The target was a type II toxin-antitoxin system RelE/ParE family toxin from Roseobacter sp. AzwK-3b.

Target sequence: MSKTWRLTEKAEQSLYEIALWTFETFGPRQADAYEQDILVKLDDIASSIAHSQSCSILLGSDISEDVRFGRVGAHYLIYVELADSFVLLDVLHQSVDLPRRLAHVLGKTHI

Starting nanobody binder, numbered sequentially along the chain: QVQLVESGGGSVQAGGSLRLSCAASGYTSSIFAMGWFRQAPGKEREGVAALSTDRSMTYYADSVKGRFTVSLDNAKNTVYLQMNSLKPEDTALYYCAAYGYDSDDYSGNSPKRYWGQGTQVTVSA

Here is the predicted structure of the unmutated complex.
Amino acid sequence: MSKTWRLTEKAEQSLYEIALWTFETFGPRQADAYEQDILVKLDDIASSIAHSQSCSILLGSDISEDVRFGRVGAHYLIYVELADSFVLLDVLHQSVDLPRRLAHVLGKTHI
Amino acid sequence: QVQLVESGGGSVQAGGSLRLSCAASGYTSSIFAMGWFRQAPGKEREGVAALSTDRSMTYYADSVKGRFTVSLDNAKNTVYLQMNSLKPEDTALYYCAAYGYDSDDYSGNSPKRYWGQGTQVTVSA
Repeated sequence: MSKTWRLTEKAEQSLYEIALWTFETFGPRQADAYEQDILVKLDDIASSIAHSQSCSILLGSDISEDVRFGRVGAHYLIYVELADSFVLLDVLHQSVDLPRRLAHVLGKTHI
Repeated sequence: QVQLVESGGGSVQAGGSLRLSCAASGYTSSIFAMGWFRQAPGKEREGVAALSTDRSMTYYADSVKGRFTVSLDNAKNTVYLQMNSLKPEDTALYYCAAYGYDSDDYSGNSPKRYWGQGTQVTVSA
């Protein structure tokens, strides 16, 4: 069963900024290839094929198990899984402090 | 709060070689790409070469392909630009750039781009 998915305004902005600096730094072929990798990962999530983990393993048990993260290339996709869909909340580079940035994305103060 | 310091600029005759270095210091653990830009008098700054820190992505401007090589020493947080077969058209102020994140910037969605002060390269005919 394949889920539909949508982006928050924040996730859309993050994807645009990733594409822009990849294009400006590495050129259009690498930017296009990377964007395709992200789209393939999103389709894998929608088809329940992708490996992912609950954000609760990083932030503690008061975070819903439906808030998840998965990896694509050098980034984490942060999303909420619903019954028939999922919502991409943000995209974070692997070099960030993941627990602190997740707390910010989810509206949490410092842990 | 990354500081970039370029070195290795100078004057050389056409056909010669120079090697630029750029050392990063400060909060370098979040740097994921480094590269070189240049700006000739009266022109806009342009990208020359770049390299991701995992070396999976590289870029060279068409005007320098085959003549310039970018490389990275991750242990020293230092990017290099080997410039061979230099032409008068390569005369410019060369800037090091790095892409990374601040440790405490929770409000931003995009990496920061850090610039060095620049090092002059002059190629005489």

All structures and binding effects here are computed predictions, not experimental measurements.

## Design 1: position 109

Mutating N to S at position 109, in the binder's CDR3, ranked worse than the starting design. N109 had only grazed the target's K10, S14, E17 and D90. The variant had no reliable pose, and such marginal contacts did not explain the drop.

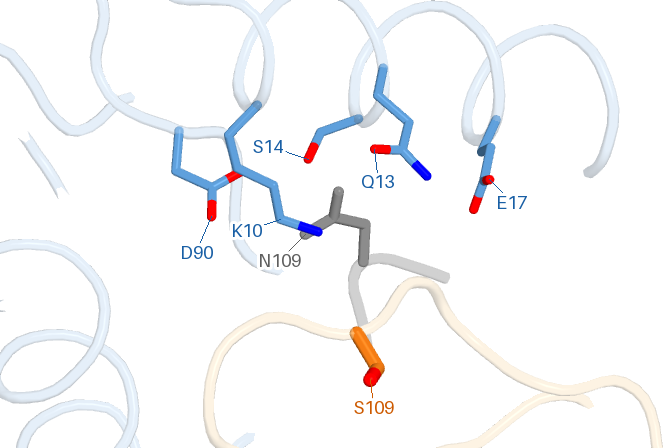
N to S at position 109 near target K10, S14, E17 and D90, with the old side chain gray, the new one orange and target residues blue. Each close-up shows one of several predicted models, with close polar atoms joined by dashes; the text follows the consensus of the predictions, so the two can differ.

## Design 2: position 57

The calculation disfavored M to K at position 57, in CDR2. The methionine had rested against the target's aromatic F26 and Y34. Lysine gave no dependable pose, perhaps because its charge suited that surface poorly.

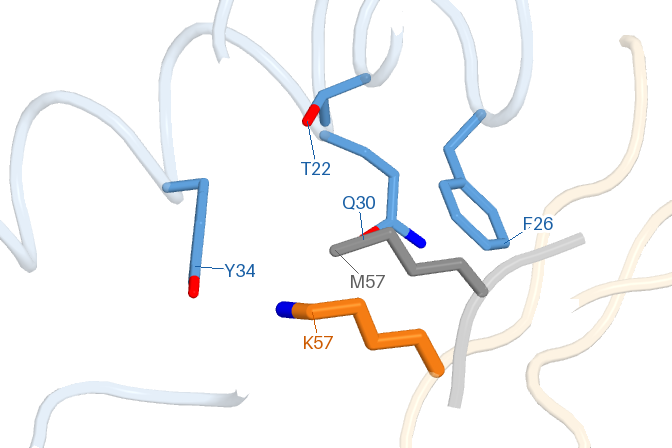
M to K at position 57, with target F26 and Y34.

## Design 3: position 57

M to D at position 57 ranked lower than the start. The complex could not be modelled with confidence. Short, charged aspartate would be a poor substitute for methionine against target F26 and Y34.

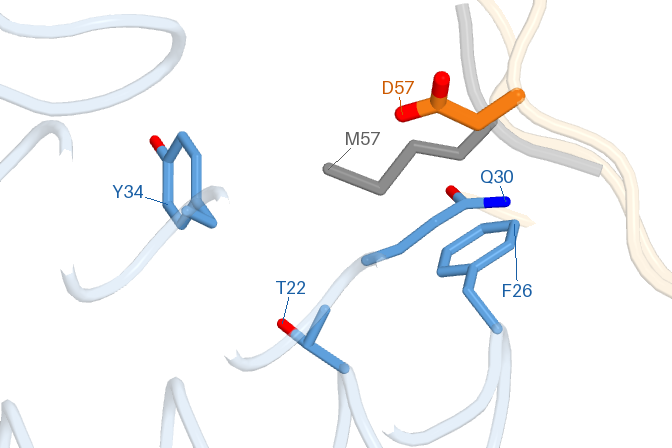
M to D at position 57, overlaid on the earlier pose, with target F26 and Y34.

## Design 4: positions 101, 103 and 105

Three CDR3 mutations, Y to T at position 101, S to G at 103 and D to W at 105, together ranked worse. Binder Y101 had packed against target H93 and V96, while S103 and D105 only skimmed R100 and R101, respectively. Losing the ring may have mattered, but the pose was uncertain and no mutation was isolated.

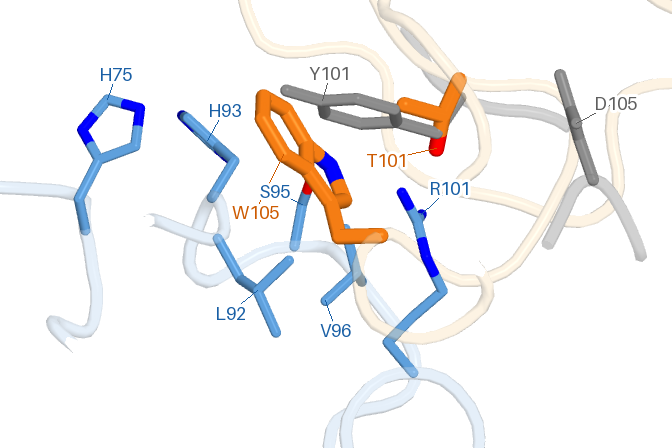
Y to T at position 101 and D to W at 105, overlaid on the earlier pose, with target H93, V96 and R101.

## Design 5: position 57

With M to L at position 57, the modelled interaction got weaker. No trustworthy pose emerged, even though leucine is also hydrophobic. The patch at target F26 and Y34 seemed to prefer methionine's flexible, unbranched, uncharged chain.

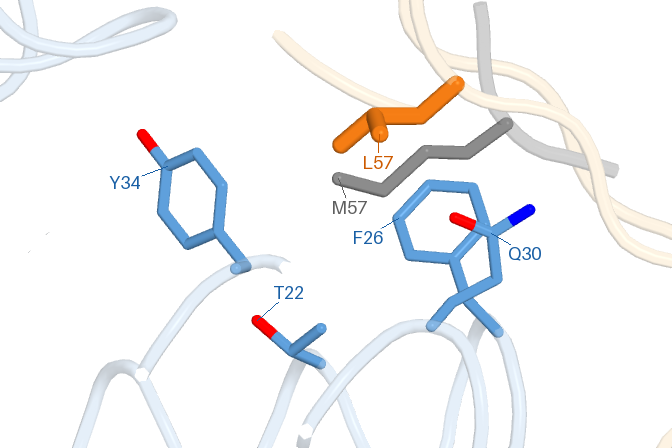
M to L at position 57, with target F26 and Y34.

## Design 6: positions 59, 101 and 106

Combining Y to L at position 59, Y to W at 101 and Y to R at 106 was disfavored. These binder tyrosines had lain, in order, against target F26, against H93 and V96, and against R100, R101 and H104. Arginine might have been repelled by the target's arginines, but without a reliable pose the cause stayed open.

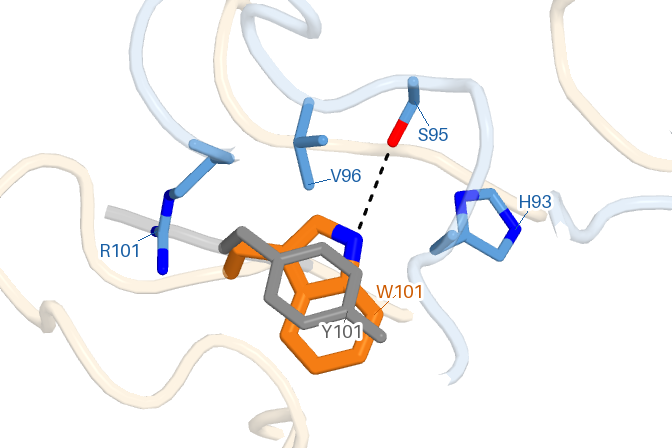
Y to W at position 101, with target H93, V96 and R101.

## Design 7: position 106

Y to L at position 106, in CDR3, ranked better and became the best design so far. Tyrosine had packed against target R100, R101 and H104, hydrogen bonding to R100 and, through its backbone, to H104. Leucine kept the packing and made a backbone hydrogen bond to R101 instead. Arginine has a nonpolar stem, which plausibly suited a compact hydrophobic partner.

Elsewhere, binder A33 gained packing on target W21, and N109 on I18. The binder lost hydrogen bonds from Y99 to target T25 and from the S110 backbone to E17, along with the salt bridge from R113 to E24.

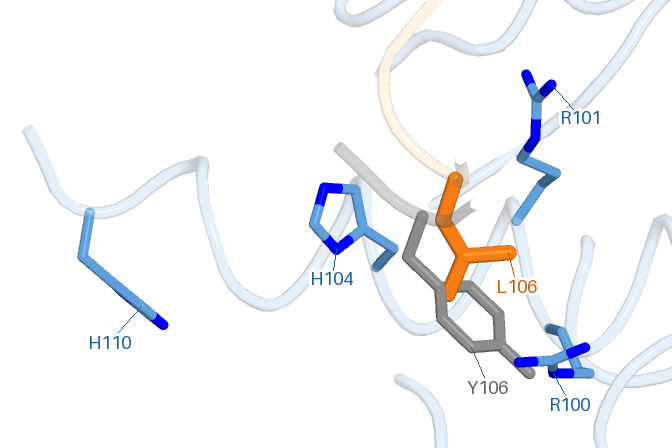
Y to L at position 106, with target R100, R101 and H104.

## Design 8: positions 50, 52 and 59

A to L at position 50, S to V at 52 and Y to G at 59 ranked far below the best design so far. In CDR2, A50 and Y59 had packed on target F26, Y59 also on T25, while S52 hardly reached F26. The variant had no convincing pose. Crowding at 50 or the missing ring at 59 could each have contributed.

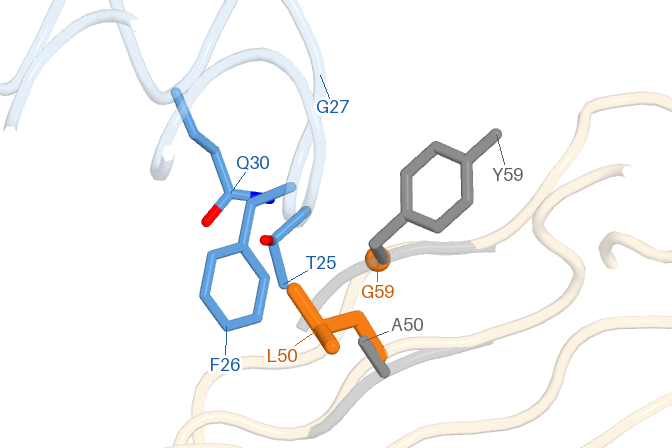
A to L at position 50 and Y to G at 59, overlaid on the earlier pose, with target T25 and F26.

## Design 9: position 32

The modelled interaction weakened with F to D at position 32, in CDR1. Phenylalanine had sat against target W21, H93 and S95. Aspartate left the pose uncertain, probably because a small carboxylate could not replace that ring packing.

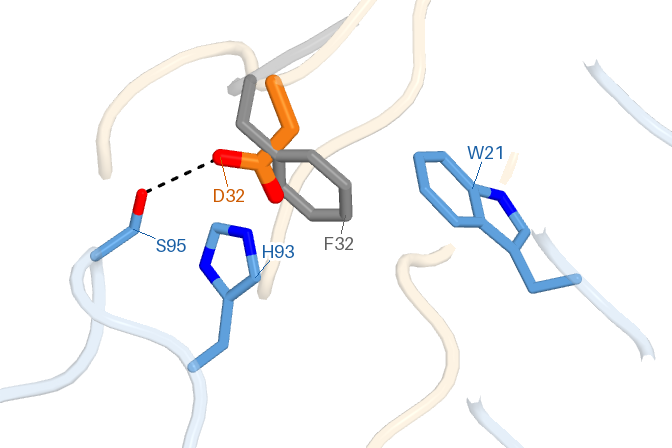
F to D at position 32, with target W21, H93 and S95.

## Design 10: position 109

N to H at position 109 ranked far worse. In the best design so far, N109 packed on target S14, E17 and I18 and hydrogen bonded to S14, to the V91 backbone and, through its own backbone, to E17. Histidine gave no reliable pose and may have been too bulky for this polar niche.

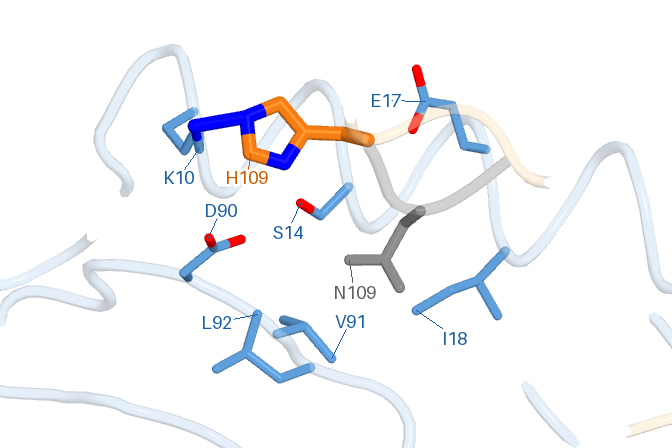
N to H at position 109, with target S14, E17, I18 and V91.

## Design 11: positions 50, 51 and 99

The calculation favored A to S at position 50, L to F at 51 and Y to F at 99, and all three were carried forward. Binder S50 kept alanine's packing on target F26, added packing on T25 and hydrogen bonded to the T25 backbone. Position 51 remained marginal to F26, and F99 lay on W21 and T25 as tyrosine had.

Binder S110 regained its backbone bond to target E17, R113 regained its salt bridge to E24, and Y59 reached G27. Binder M57 lost packing on T22 and Y34, as did N109 on I18. The serine's new bond may have helped, but no mutation was tested alone.

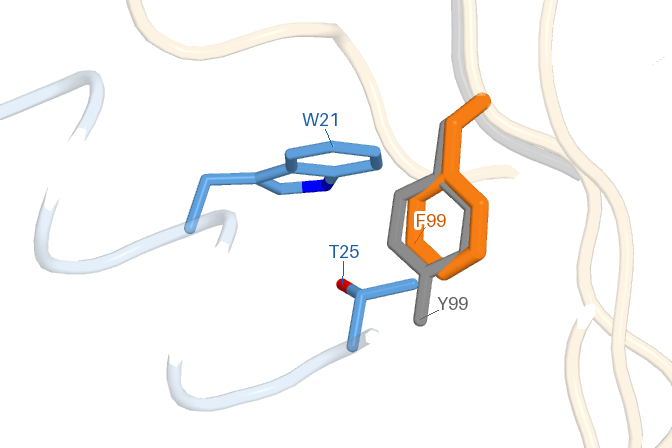
Y to F at position 99, with target W21 and T25.

## Design 12: positions 50, 54 and 58

S to L at position 50, D to T at 54 and T to L at 58 ranked much lower than the new best. Binder S50 had hydrogen bonded to the target's T25 backbone, D54 had brushed Q94, and the T58 backbone had bonded to Q30. No dependable pose remained. As in design 8, leucine at 50 accompanied a large drop, suggesting limited room without proving it.

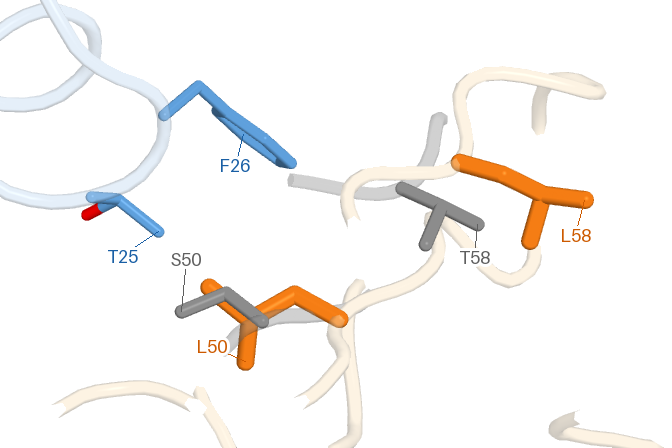
S to L at position 50 and T to L at 58, with target T25 and F26.

## Design 13: position 57

M to W at position 57 was strongly disfavored. Methionine now packed on target F26 and Q30, and the tryptophan variant could not be placed confidently. A large rigid ring apparently fitted no better than the charged or branched replacements.

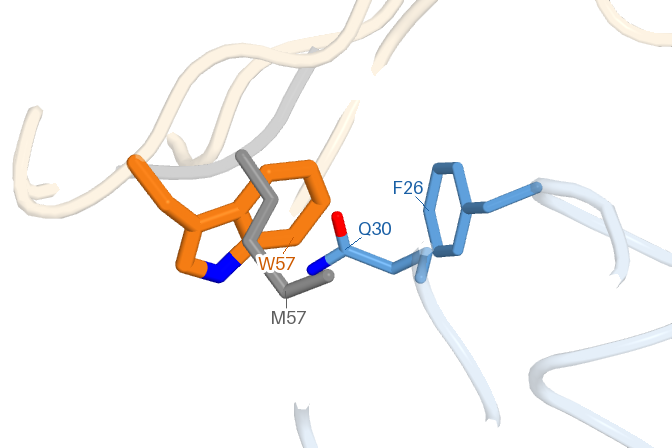
M to W at position 57, with target F26 and Q30.

## Design 14: positions 59, 99 and 108

Y to F at position 59, F to Q at 99 and G to D at 108 together ranked worse. Binder F59 held target F26 but lost G27. Q99 traded packing on W21 and T25 for a hydrogen bond to T25, and D108 lost glycine's backbone bond to R101. Binder A33 also left W21. New hydrogen bonds elsewhere, to target Q94 and R101, apparently did not compensate.

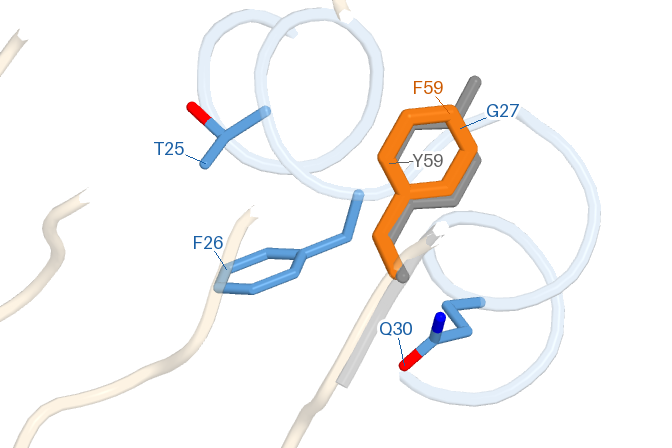
Y to F at position 59, with target F26 and G27.

## Design 15: position 59

Y to R at position 59 ranked lower. Arginine still packed on target F26 but missed G27, although binder M57 recovered Y34. Tyrosine's broad, hydroxyl-tipped ring probably covered this turn better.

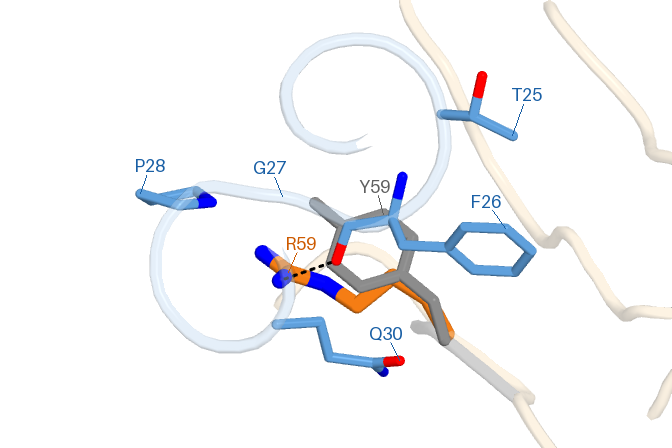
Y to R at position 59, with target F26 and G27.

## Design 16: position 108

G to D at position 108 alone left the ranking about the same and was not kept. Aspartate only grazed target K10 and R101, losing glycine's backbone bond to R101. Binder D54 and the D102 backbone gained bonds to Q94 and R101, respectively, while packing on W21 and T25 thinned. This suggested that design 14 owed its drop to the mutations at 59 or 99, or to the combination.

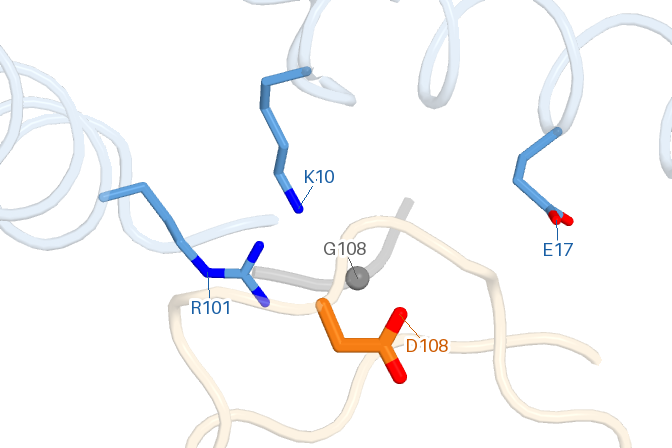
G to D at position 108, with target K10 and R101.

## Design 17: positions 30, 33 and 107

The modelled interaction became far weaker with S to K at position 30, A to I at 33 and S to H at 107. Binder S30 had skimmed target S95, A33 had packed on W21, and the S107 backbone had bonded to K10. All three side chains grew, so crowding was plausible, but the uncertain pose could not locate it.

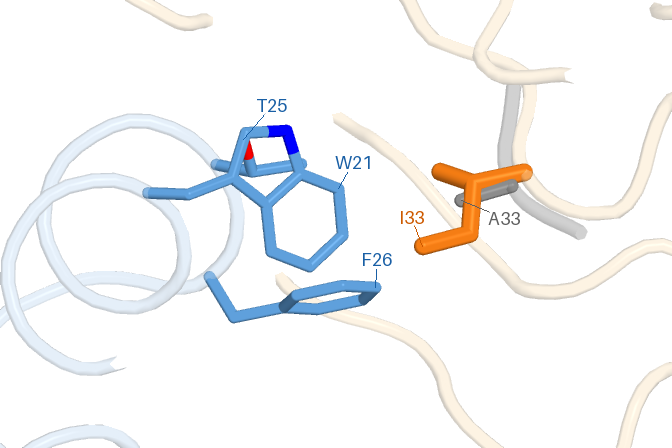
A to I at position 33, overlaid on the earlier pose, with target W21.

## Design 18: position 109

N to S at position 109 ranked higher than the best design so far and was kept. Asparagine had hydrogen bonded to target S14, E17 and the V91 backbone. Serine retained the S14 bond, added one to K10 and packed on E17, while binder S110 lost its backbone bond to E17. The same mutation was disfavored in design 1, so its benefit probably depended on the intervening mutations settling CDR3 against the target.

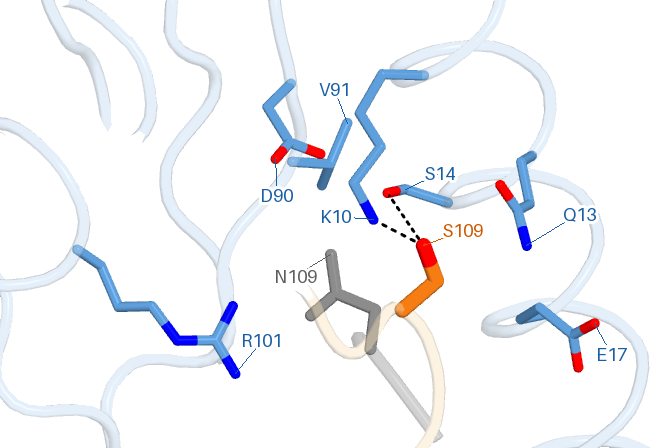
N to S at position 109, with target K10, S14, E17 and V91.

## Design 19: position 110

The calculation disfavored S to H at position 110, in CDR3. Both side chains packed on target E17, so the local contact did not explain the result. Farther away, binder framework residue D62 lost its salt bridge to target R29.

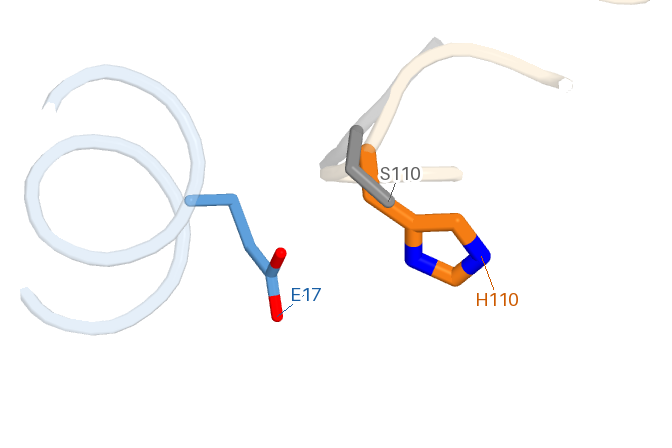
S to H at position 110, with target E17.

## What the predictions favor

Design 18 was the best overall and ranked far better than the start, with a moderately confident predicted interface. It carried A to S at position 50, L to F at 51, Y to F at 99, Y to L at 106 and N to S at 109.

Final sequence: QVQLVESGGGSVQAGGSLRLSCAASGYTSSIFAMGWFRQAPGKEREGVASFSTDRSMTYYADSVKGRFTVSLDNAKNTVYLQMNSLKPEDTALYYCAAFGYDSDDLSGSSPKRYWGQGTQVTVSA

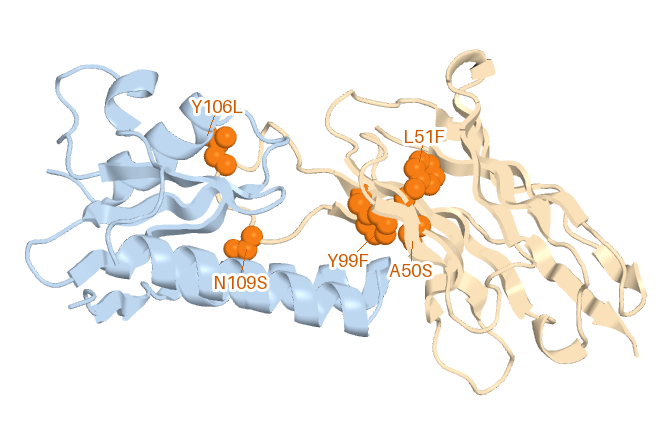
The final complex, with the target pale blue, the binder pale orange and side chains that differ from the start as orange spheres.

The predictions favored nonpolar packing around target W21, T25 and F26. On the binder, that meant aromatic rings at 32 and 99, flexible methionine at 57, tyrosine at 59, and probably small residues at 33 and 50, with S50 bonding to the target backbone. Binder Y101 covered target H93 and V96.

Against target R100, R101 and H104, the calculation favored leucine at 106, amid CDR3 backbone hydrogen bonds to the arginines. Near target K10 and S14 it favored a small polar serine at 109, though only in the later background. Salt bridges from binder R113 to target E24 and from D62 to R29 completed the interface.

The predictions argued against aspartate at 32, arginine at 59, histidine at 109 or 110, and charged, branched or bulky replacements at 57. Leucine at 50 was also suspect, although it was only tried alongside other mutations.